# Substitutions in an antibody Fv against a DUF1033 family protein

Target, a DUF1033 family protein from Bacilli: MYEVIYMKADFEPWWMFEGWEEEVLSRQTFFDECHAMNFLEETLSNLRVKYKNESVKKNCFFAFWSENEKLSCEACSDDLQIYHGIILLFEGRPYSKWK

Starting Fv: VH: EVQLVQSGPELKKPGASVKVSCKASGYNFTDSELNWVRQAPGQGLEWMGWIIPVLSDITYADDFKGRFVFSLDTSVSTAYLQISSLKAEDTAVYYCERQYKTSNWGQGTLVTVSS VL: DIQVTQSPSSLSASVGDRVTITCITSTDVQHFLNWYQQKPGKVPKLLISGVSNLQPGVPSRFSGSGSGTDFTLTISSLQPEDVATYYCLQDQDLPDTFGQGTKVEIK

Structure prediction before any mutation:
Amino acid sequence: MYEVIYMKADFEPWWMFEGWEEEVLSRQTFFDECHAMNFLEETLSNLRVKYKNESVKKNCFFAFWSENEKLSCEACSDDLQIYHGIILLFEGRPYSKWK
Amino acid sequence: EVQLVQSGPELKKPGASVKVSCKASGYNFTDSELNWVRQAPGQGLEWMGWIIPVLSDITYADDFKGRFVFSLDTSVSTAYLQISSLKAEDTAVYYCERQYKTSNWGQGTLVTVSS
Amino acid sequence: DIQVTQSPSSLSASVGDRVTITCITSTDVQHFLNWYQQKPGKVPKLLISGVSNLQPGVPSRFSGSGSGTDFTLTISSLQPEDVATYYCLQDQDLPDTFGQGTKVEIK
């Protein structure tokens, strides 16, 4: 079972900090890899139009951001960068054809 | 302060097993990936694999699939590397390494395998 | 697997010299290239993460640059305490891969 996760947080999706699931905004489930990849490709294409900054880690974690989208934090020395994260999971774990 | 304290050196014969421990302190053990890295005497660094505690997800590099087993005991914030059917070429220093914005290394565990 | 090739394999330089170490990756690793220092008899230490981000406590004579497949570690003025083996690591894709190392010595 494949999942494409969209999250929005003040950290990149590849950290997967404890409680990261609280930051999830949507979750799309697929049994078929081809459908999952098609949905992922479409999702990434849409985000690439909206955000000029992107990083890809392990081919299953995608981070998108705009430098002016930040969260105000009075207890911090600076504002926190907001990331739009995409995670591709297979069987509840980060997808990897290498595994 | 983040610390990774590994178990002491091991001297083993071929065919034996060894279990290296890596006790973490100074952070929430489940918050970050933990890597295992090997360094044979006089050689470079070699990534063995990682464990992601929050997902209970383990990945091994190809050369380490089989005889090498990673595990955790979250109740004591400790990671383990077990090597079975030891061979002379397993002689190396084994490091645990935490990666979370920065990098923290254990002190290394020398495993010596000799006849 | 992403191949990571360091050059040179070793070098010898005088105190005060500018030292440059190169890593080339077989595929685009974006900014996921890190530099480690291992002094003789010591554990490895992260110097630079994400190509160019100096770690706390690392002297400013160390700098990193590059992107994609070509990366450089520079020591602007070599000091005696910089005698070490330097490794780059790509962590963009599995498996993580180290370069073979560059041994830096003083003449």

The site included an aromatic-rich loop around Trp14 to Glu18, a lysine-bearing stretch from Ser55 to Asn59, and the tail from Arg93 to Lys99. Antibody residues are marked heavy or light and numbered sequentially along each chain; unmarked residues are the target's. All structures and binding outcomes here are computational predictions, not measurements.

## Heavy p.Glu33Trp

Heavy Glu33, in CDR-H1, had no lasting contact with the target. Tryptophan was expected to make little difference. It lay against Trp14 and Phe61 and hydrogen-bonded to the Trp15 backbone, while light Asp1 lost its bond to Trp98. The starting design remained the running best.

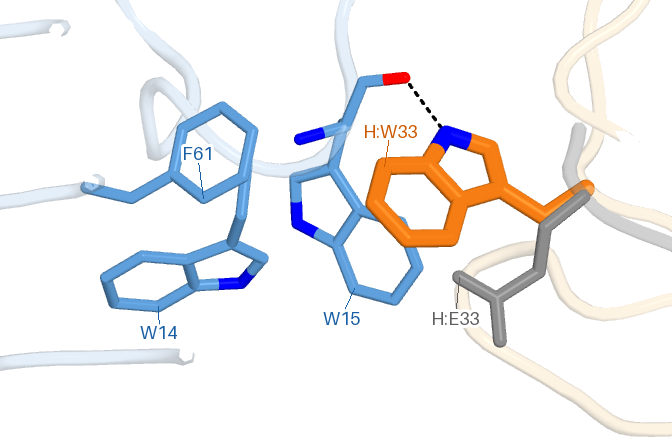
Heavy p.Glu33Trp beside Trp14, Trp15 and Phe61, with the old side chain gray, the new one orange and target residues blue. In every panel, a dashed line is a polar contact in that particular model; only those that persist from model to model count as bonds in the text.

## Heavy p.Asn28Lys

Heavy Asn28, also in CDR-H1, hydrogen-bonded to Glu18. The swap was computed to be neutral and was not kept. Lysine only grazed Glu18, suggesting that the original bond mattered little.

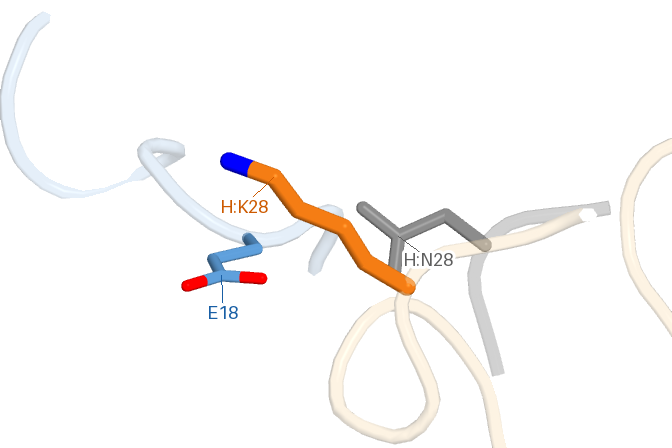
Heavy p.Asn28Lys near Glu18.

## Light p.Phe32Tyr + p.Asp93Asn

Light Phe32 (CDR-L1) rested against Trp14, Ser55, Val56 and Lys57, and light Asp93 (CDR-L3) hydrogen-bonded to Asn59. Together, the substitutions were expected to hurt badly and were dropped. The variant could not be placed reliably on the target. Either a crowded hydroxyl or lost negative charge near the lysines might have been responsible.

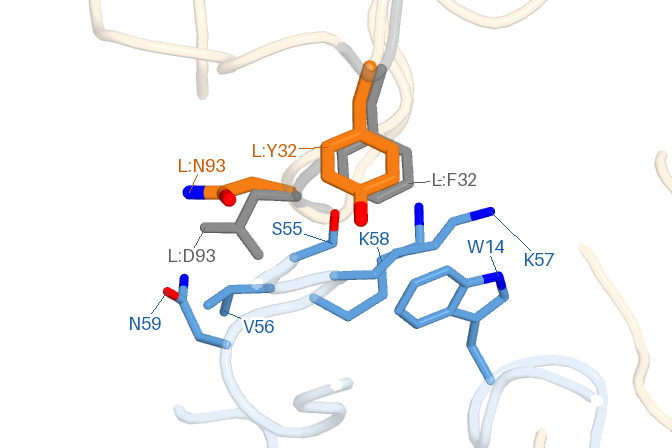
Light p.Phe32Tyr + p.Asp93Asn laid onto the earlier design's pose, with Trp14 and Ser55 through Asn59.

## Heavy p.Asp57Ser

Heavy Asp57, in CDR-H2, leaned on Arg93 and formed a salt bridge with it. Serine was computed to be strongly unfavorable and was discarded. Again the binding geometry was uncertain, but the basic tail plausibly needed an acidic partner.

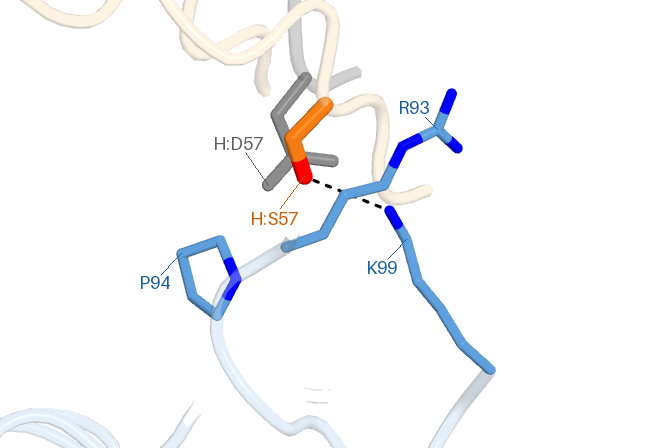
Heavy p.Asp57Ser with Arg93, Pro94 and Lys99.

## Light p.Leu94Phe

Light Leu94, in CDR-L3, touched Lys58 and Trp98. Phenylalanine was expected to help, and this variant became the running best. The ring kept both partners and reached Ser96 and Lys99. Its broader surface apparently outweighed the loss of the heavy Asp57 salt bridge and of hydrogen bonds from light Asp1 and light Asp91.

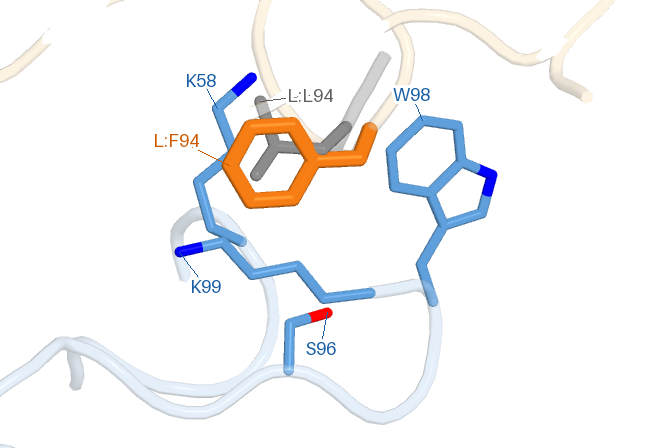
Light p.Leu94Phe among Lys58, Ser96, Trp98 and Lys99.

## Heavy p.Ile52Leu + light p.His31Glu

Heavy Ile52 (CDR-H2) made no consistent contact, and light His31 (CDR-L1) just brushed Ser55. The pair was computed to be favorable, so both were carried forward. Leucine reached Pro94, as did heavy Asp57, and glutamate hydrogen-bonded to Ser55, although light Phe32 left Val56. Either substitution could have supplied the gain.

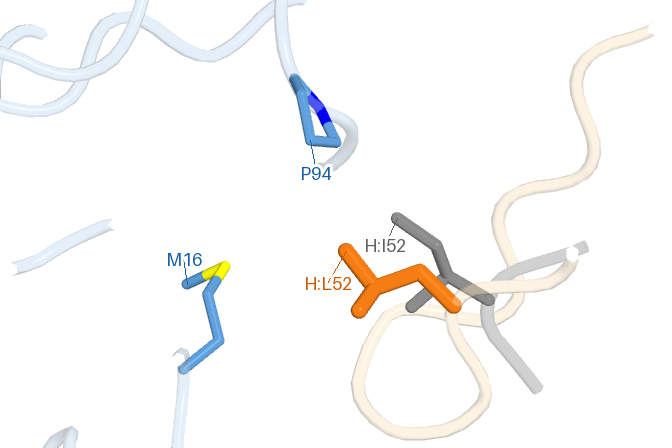
Heavy p.Ile52Leu with Met16 and Pro94.

## Heavy p.Ser32Gly

Heavy Ser32, in CDR-H1, did not engage the target. Removing its side chain was expected to help greatly, giving a new running best. Glycine formed a backbone-to-backbone hydrogen bond with Met16. Heavy Leu52 and heavy Val54 also closed onto Met16, while heavy Asp31 met Phe17 and escaped a like-charge encounter with Glu18. Glycine's small size and conformational freedom probably let the two loops fit together more closely.

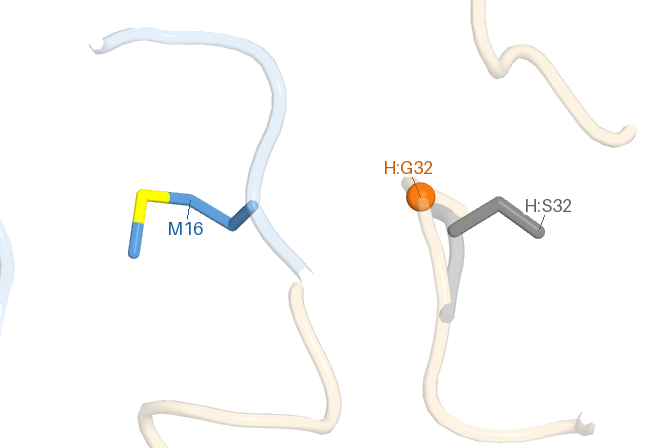
Heavy p.Ser32Gly next to Met16.

## Heavy p.Leu52Ser

Heavy Leu52 now contacted both Met16 and Pro94. Serine was computed to be very unfavorable, and leucine stayed. The short polar side chain held neither partner, the heavy Gly32 bond disappeared, and heavy Asp31 again sat near Glu18's charge. Leucine's nonpolar bulk seemed to support the neighboring loop's fit.

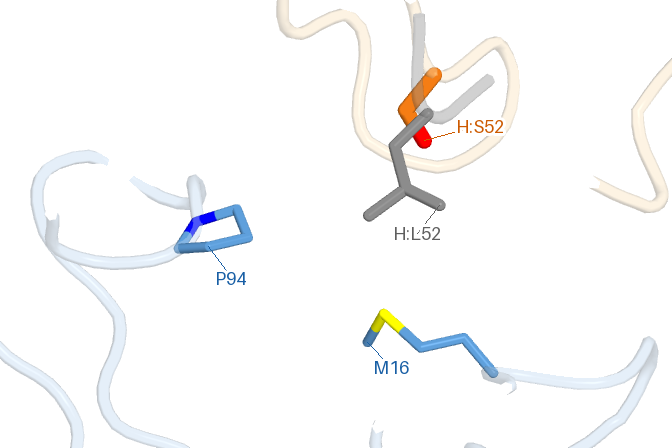
Heavy p.Leu52Ser with Met16 and Pro94.

## Heavy p.Asn28Arg

Heavy Asn28 still hydrogen-bonded to Glu18. With arginine, predicted binding was essentially unchanged, as was the running best. Arginine made a salt bridge to Glu18 and a hydrogen bond to its backbone, while heavy Val54 lost Trp20. The ion pair may have gained little over the cost of shedding water.

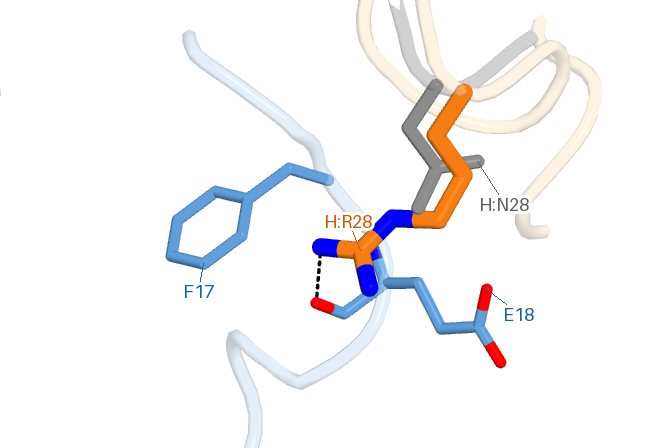
Heavy p.Asn28Arg beside Phe17 and Glu18.

## Heavy p.Leu52Gln + p.Thr59Glu

Heavy Leu52 spanned Met16 and Pro94, while heavy Thr59 (CDR-H2) touched Trp98 and hydrogen-bonded to Lys99. This combination was expected to hurt severely and was set aside. The antibody shifted: glutamate paired with Lys97, glutamine found no stable partner, and the heavy Gly32 bond broke. The earlier serine variant at heavy 52 suggested that losing leucine could suffice, leaving glutamate's own effect unknown.

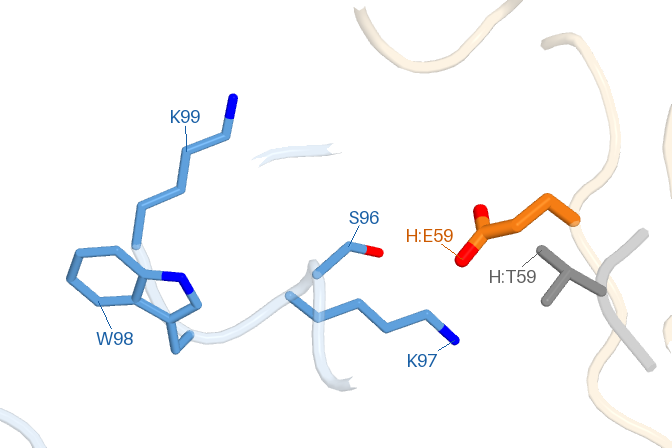
Heavy p.Thr59Glu with Ser96, Lys97, Trp98 and Lys99.

## Heavy p.Asp57Tyr

In the running best, heavy Asp57 lay against Arg93 and Pro94 and formed a salt bridge with Lys99. Tyrosine was computed to be highly unfavorable and was not adopted. It kept Arg93 and Pro94, but the salt bridge went, along with the heavy Gly32 bond and heavy Trp50's contact with Lys58. With both small and large neutral replacements faring poorly, charge was the likely requirement.

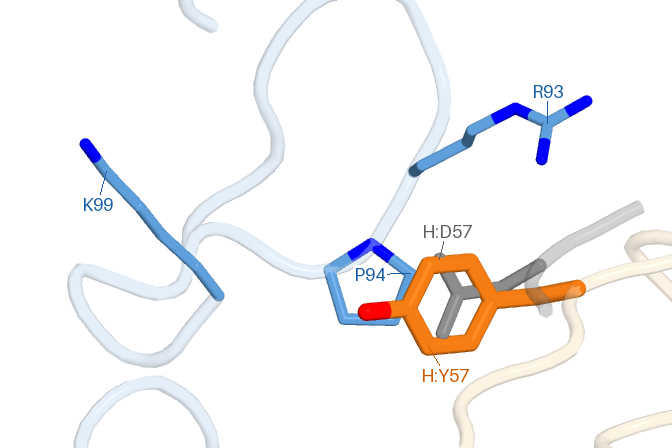
Heavy p.Asp57Tyr with Arg93, Pro94 and Lys99.

## Heavy p.Asn28Tyr + light p.Phe94Ile

Heavy Asn28 bonded to Glu18, and light Phe94 contacted Lys58, Ser96, Trp98 and Lys99. The double substitution was expected to hurt a great deal, so neither was kept. Tyrosine made no persistent contact, isoleucine retained only Lys58, and the heavy Gly32 bond was lost. Given the earlier tolerance at heavy 28, the missing ring was the likelier cause, though this was not isolated.

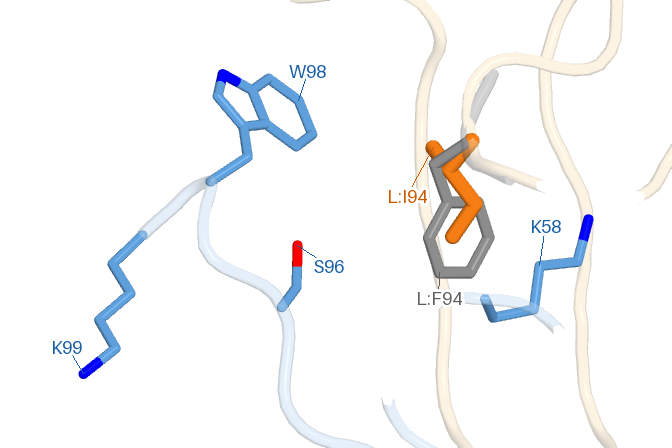
Light p.Phe94Ile among Lys58, Ser96, Trp98 and Lys99.

## Heavy p.Lys101Met + light p.Gln30Leu

Heavy Lys101 (CDR-H3) rested on Trp15; light Gln30 (CDR-L1) touched Val56 and hydrogen-bonded to its backbone. The computed outcome hardly moved, and the running best stood. Methionine kept Trp15, while leucine gave up the hydrogen bond but covered Ser55 and Val56. Nonpolar contact appeared adequate, unless opposing effects canceled.

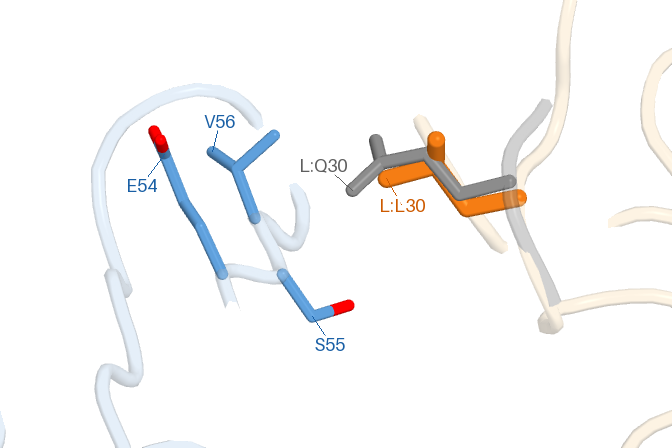
Light p.Gln30Leu beside Glu54, Ser55 and Val56.

## Heavy p.Leu55Ile

Heavy Leu55, in CDR-H2, nestled against Met16, Trp20 and Pro94. Its isomer was computed to be strongly unfavorable and was rejected. Isoleucine missed Trp20, heavy Val54 lost Phe17 and Trp20, and the heavy Gly32 bond vanished. Heavy Asp57 regained its Arg93 salt bridge without rescuing the variant. Branching closer to the backbone probably spoiled the fit.

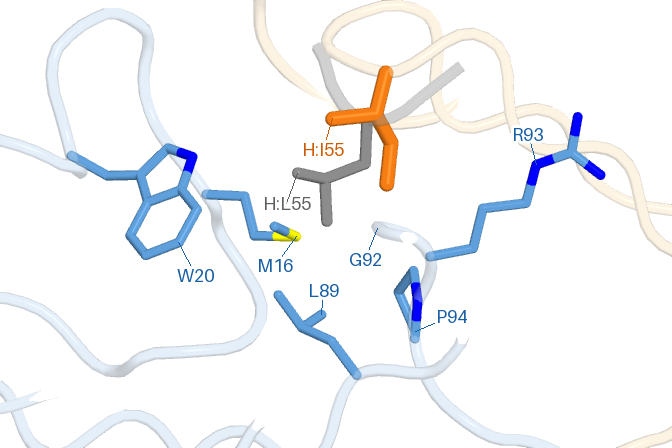
Heavy p.Leu55Ile with Met16, Trp20, Leu89 and Pro94.

## Heavy p.Lys101Ile + light p.Asp91Ala

Heavy Lys101 contacted Trp15, while light Asp91 (CDR-L3) formed a salt bridge with Lys57 and a backbone hydrogen bond to Lys58. These changes were expected to hurt and were left behind. Isoleucine touched Phe17 instead, alanine kept only the backbone bond, and heavy Gly32 and heavy Leu52 released Met16. The lost salt bridge and the branched side chain were both plausible causes.

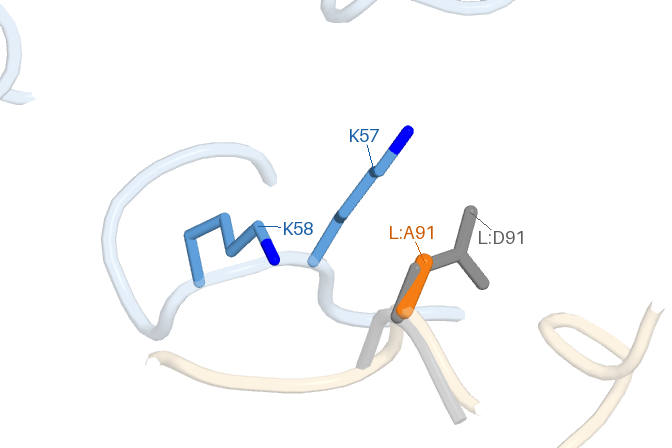
Light p.Asp91Ala with Lys57 and Lys58.

## Heavy p.Trp50Tyr

Heavy Trp50, in CDR-H2, lay against Lys58. Tyrosine was expected neither to help nor to hurt appreciably, and tryptophan remained. The smaller ring lost that contact, and light Asp91 lost its backbone bond to Lys58, so both appeared dispensable.

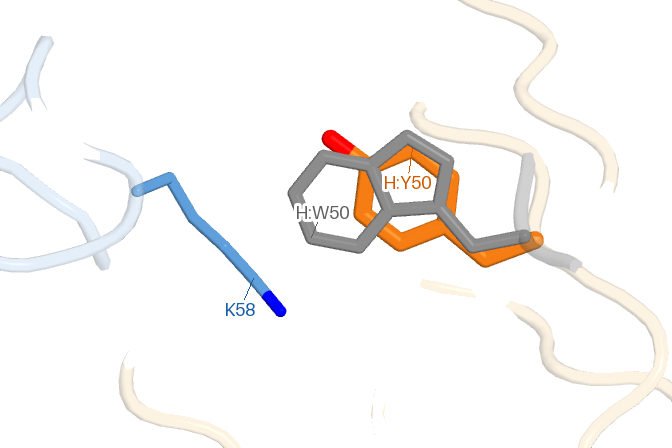
Heavy p.Trp50Tyr near Lys58.

## The resulting design and the target's preferences

The overall best combined heavy p.Ser32Gly + p.Ile52Leu with light p.His31Glu + p.Leu94Phe. It was computed to be far more favorable than the start, with a confidently modelled interface.

Its sequence: VH: EVQLVQSGPELKKPGASVKVSCKASGYNFTDGELNWVRQAPGQGLEWMGWILPVLSDITYADDFKGRFVFSLDTSVSTAYLQISSLKAEDTAVYYCERQYKTSNWGQGTLVTVSS VL: DIQVTQSPSSLSASVGDRVTITCITSTDVQEFLNWYQQKPGKVPKLLISGVSNLQPGVPSRFSGSGSGTDFTLTISSLQPEDVATYYCLQDQDFPDTFGQGTKVEIK

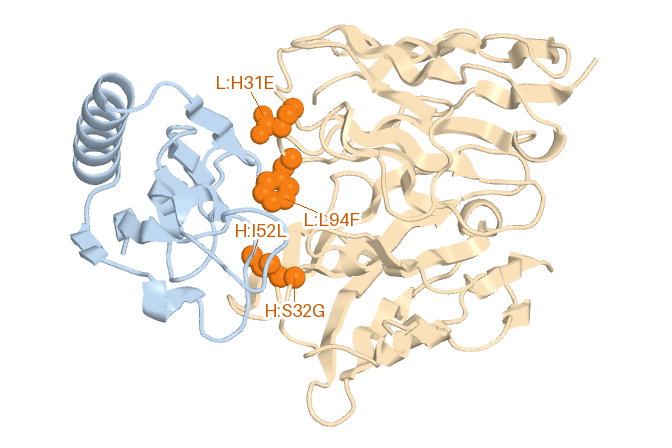
The whole final complex, with the target pale blue, the antibody pale orange and side chains that differ from the start as orange spheres.

Above all, the predictions favored a close fit around Met16. That meant glycine at heavy 32, whose backbone bond was missing from every later unfavorable variant, and leucines at heavy 52 and 55 against the nonpolar surface of Met16, Trp20 and Pro94. The tail favored an acid at heavy 57, near Arg93 and Lys99, and an aromatic ring at light 94, against Trp98. On less direct evidence, light Phe32, light Asp91 and light Asp93 were worth preserving around Ser55 to Asn59.

The predictions argued against polar residues at heavy 52, isoleucine at heavy 55 and neutral residues at heavy 57. Positive charge at heavy 28 and extra bulk at heavy 33 brought no computed benefit.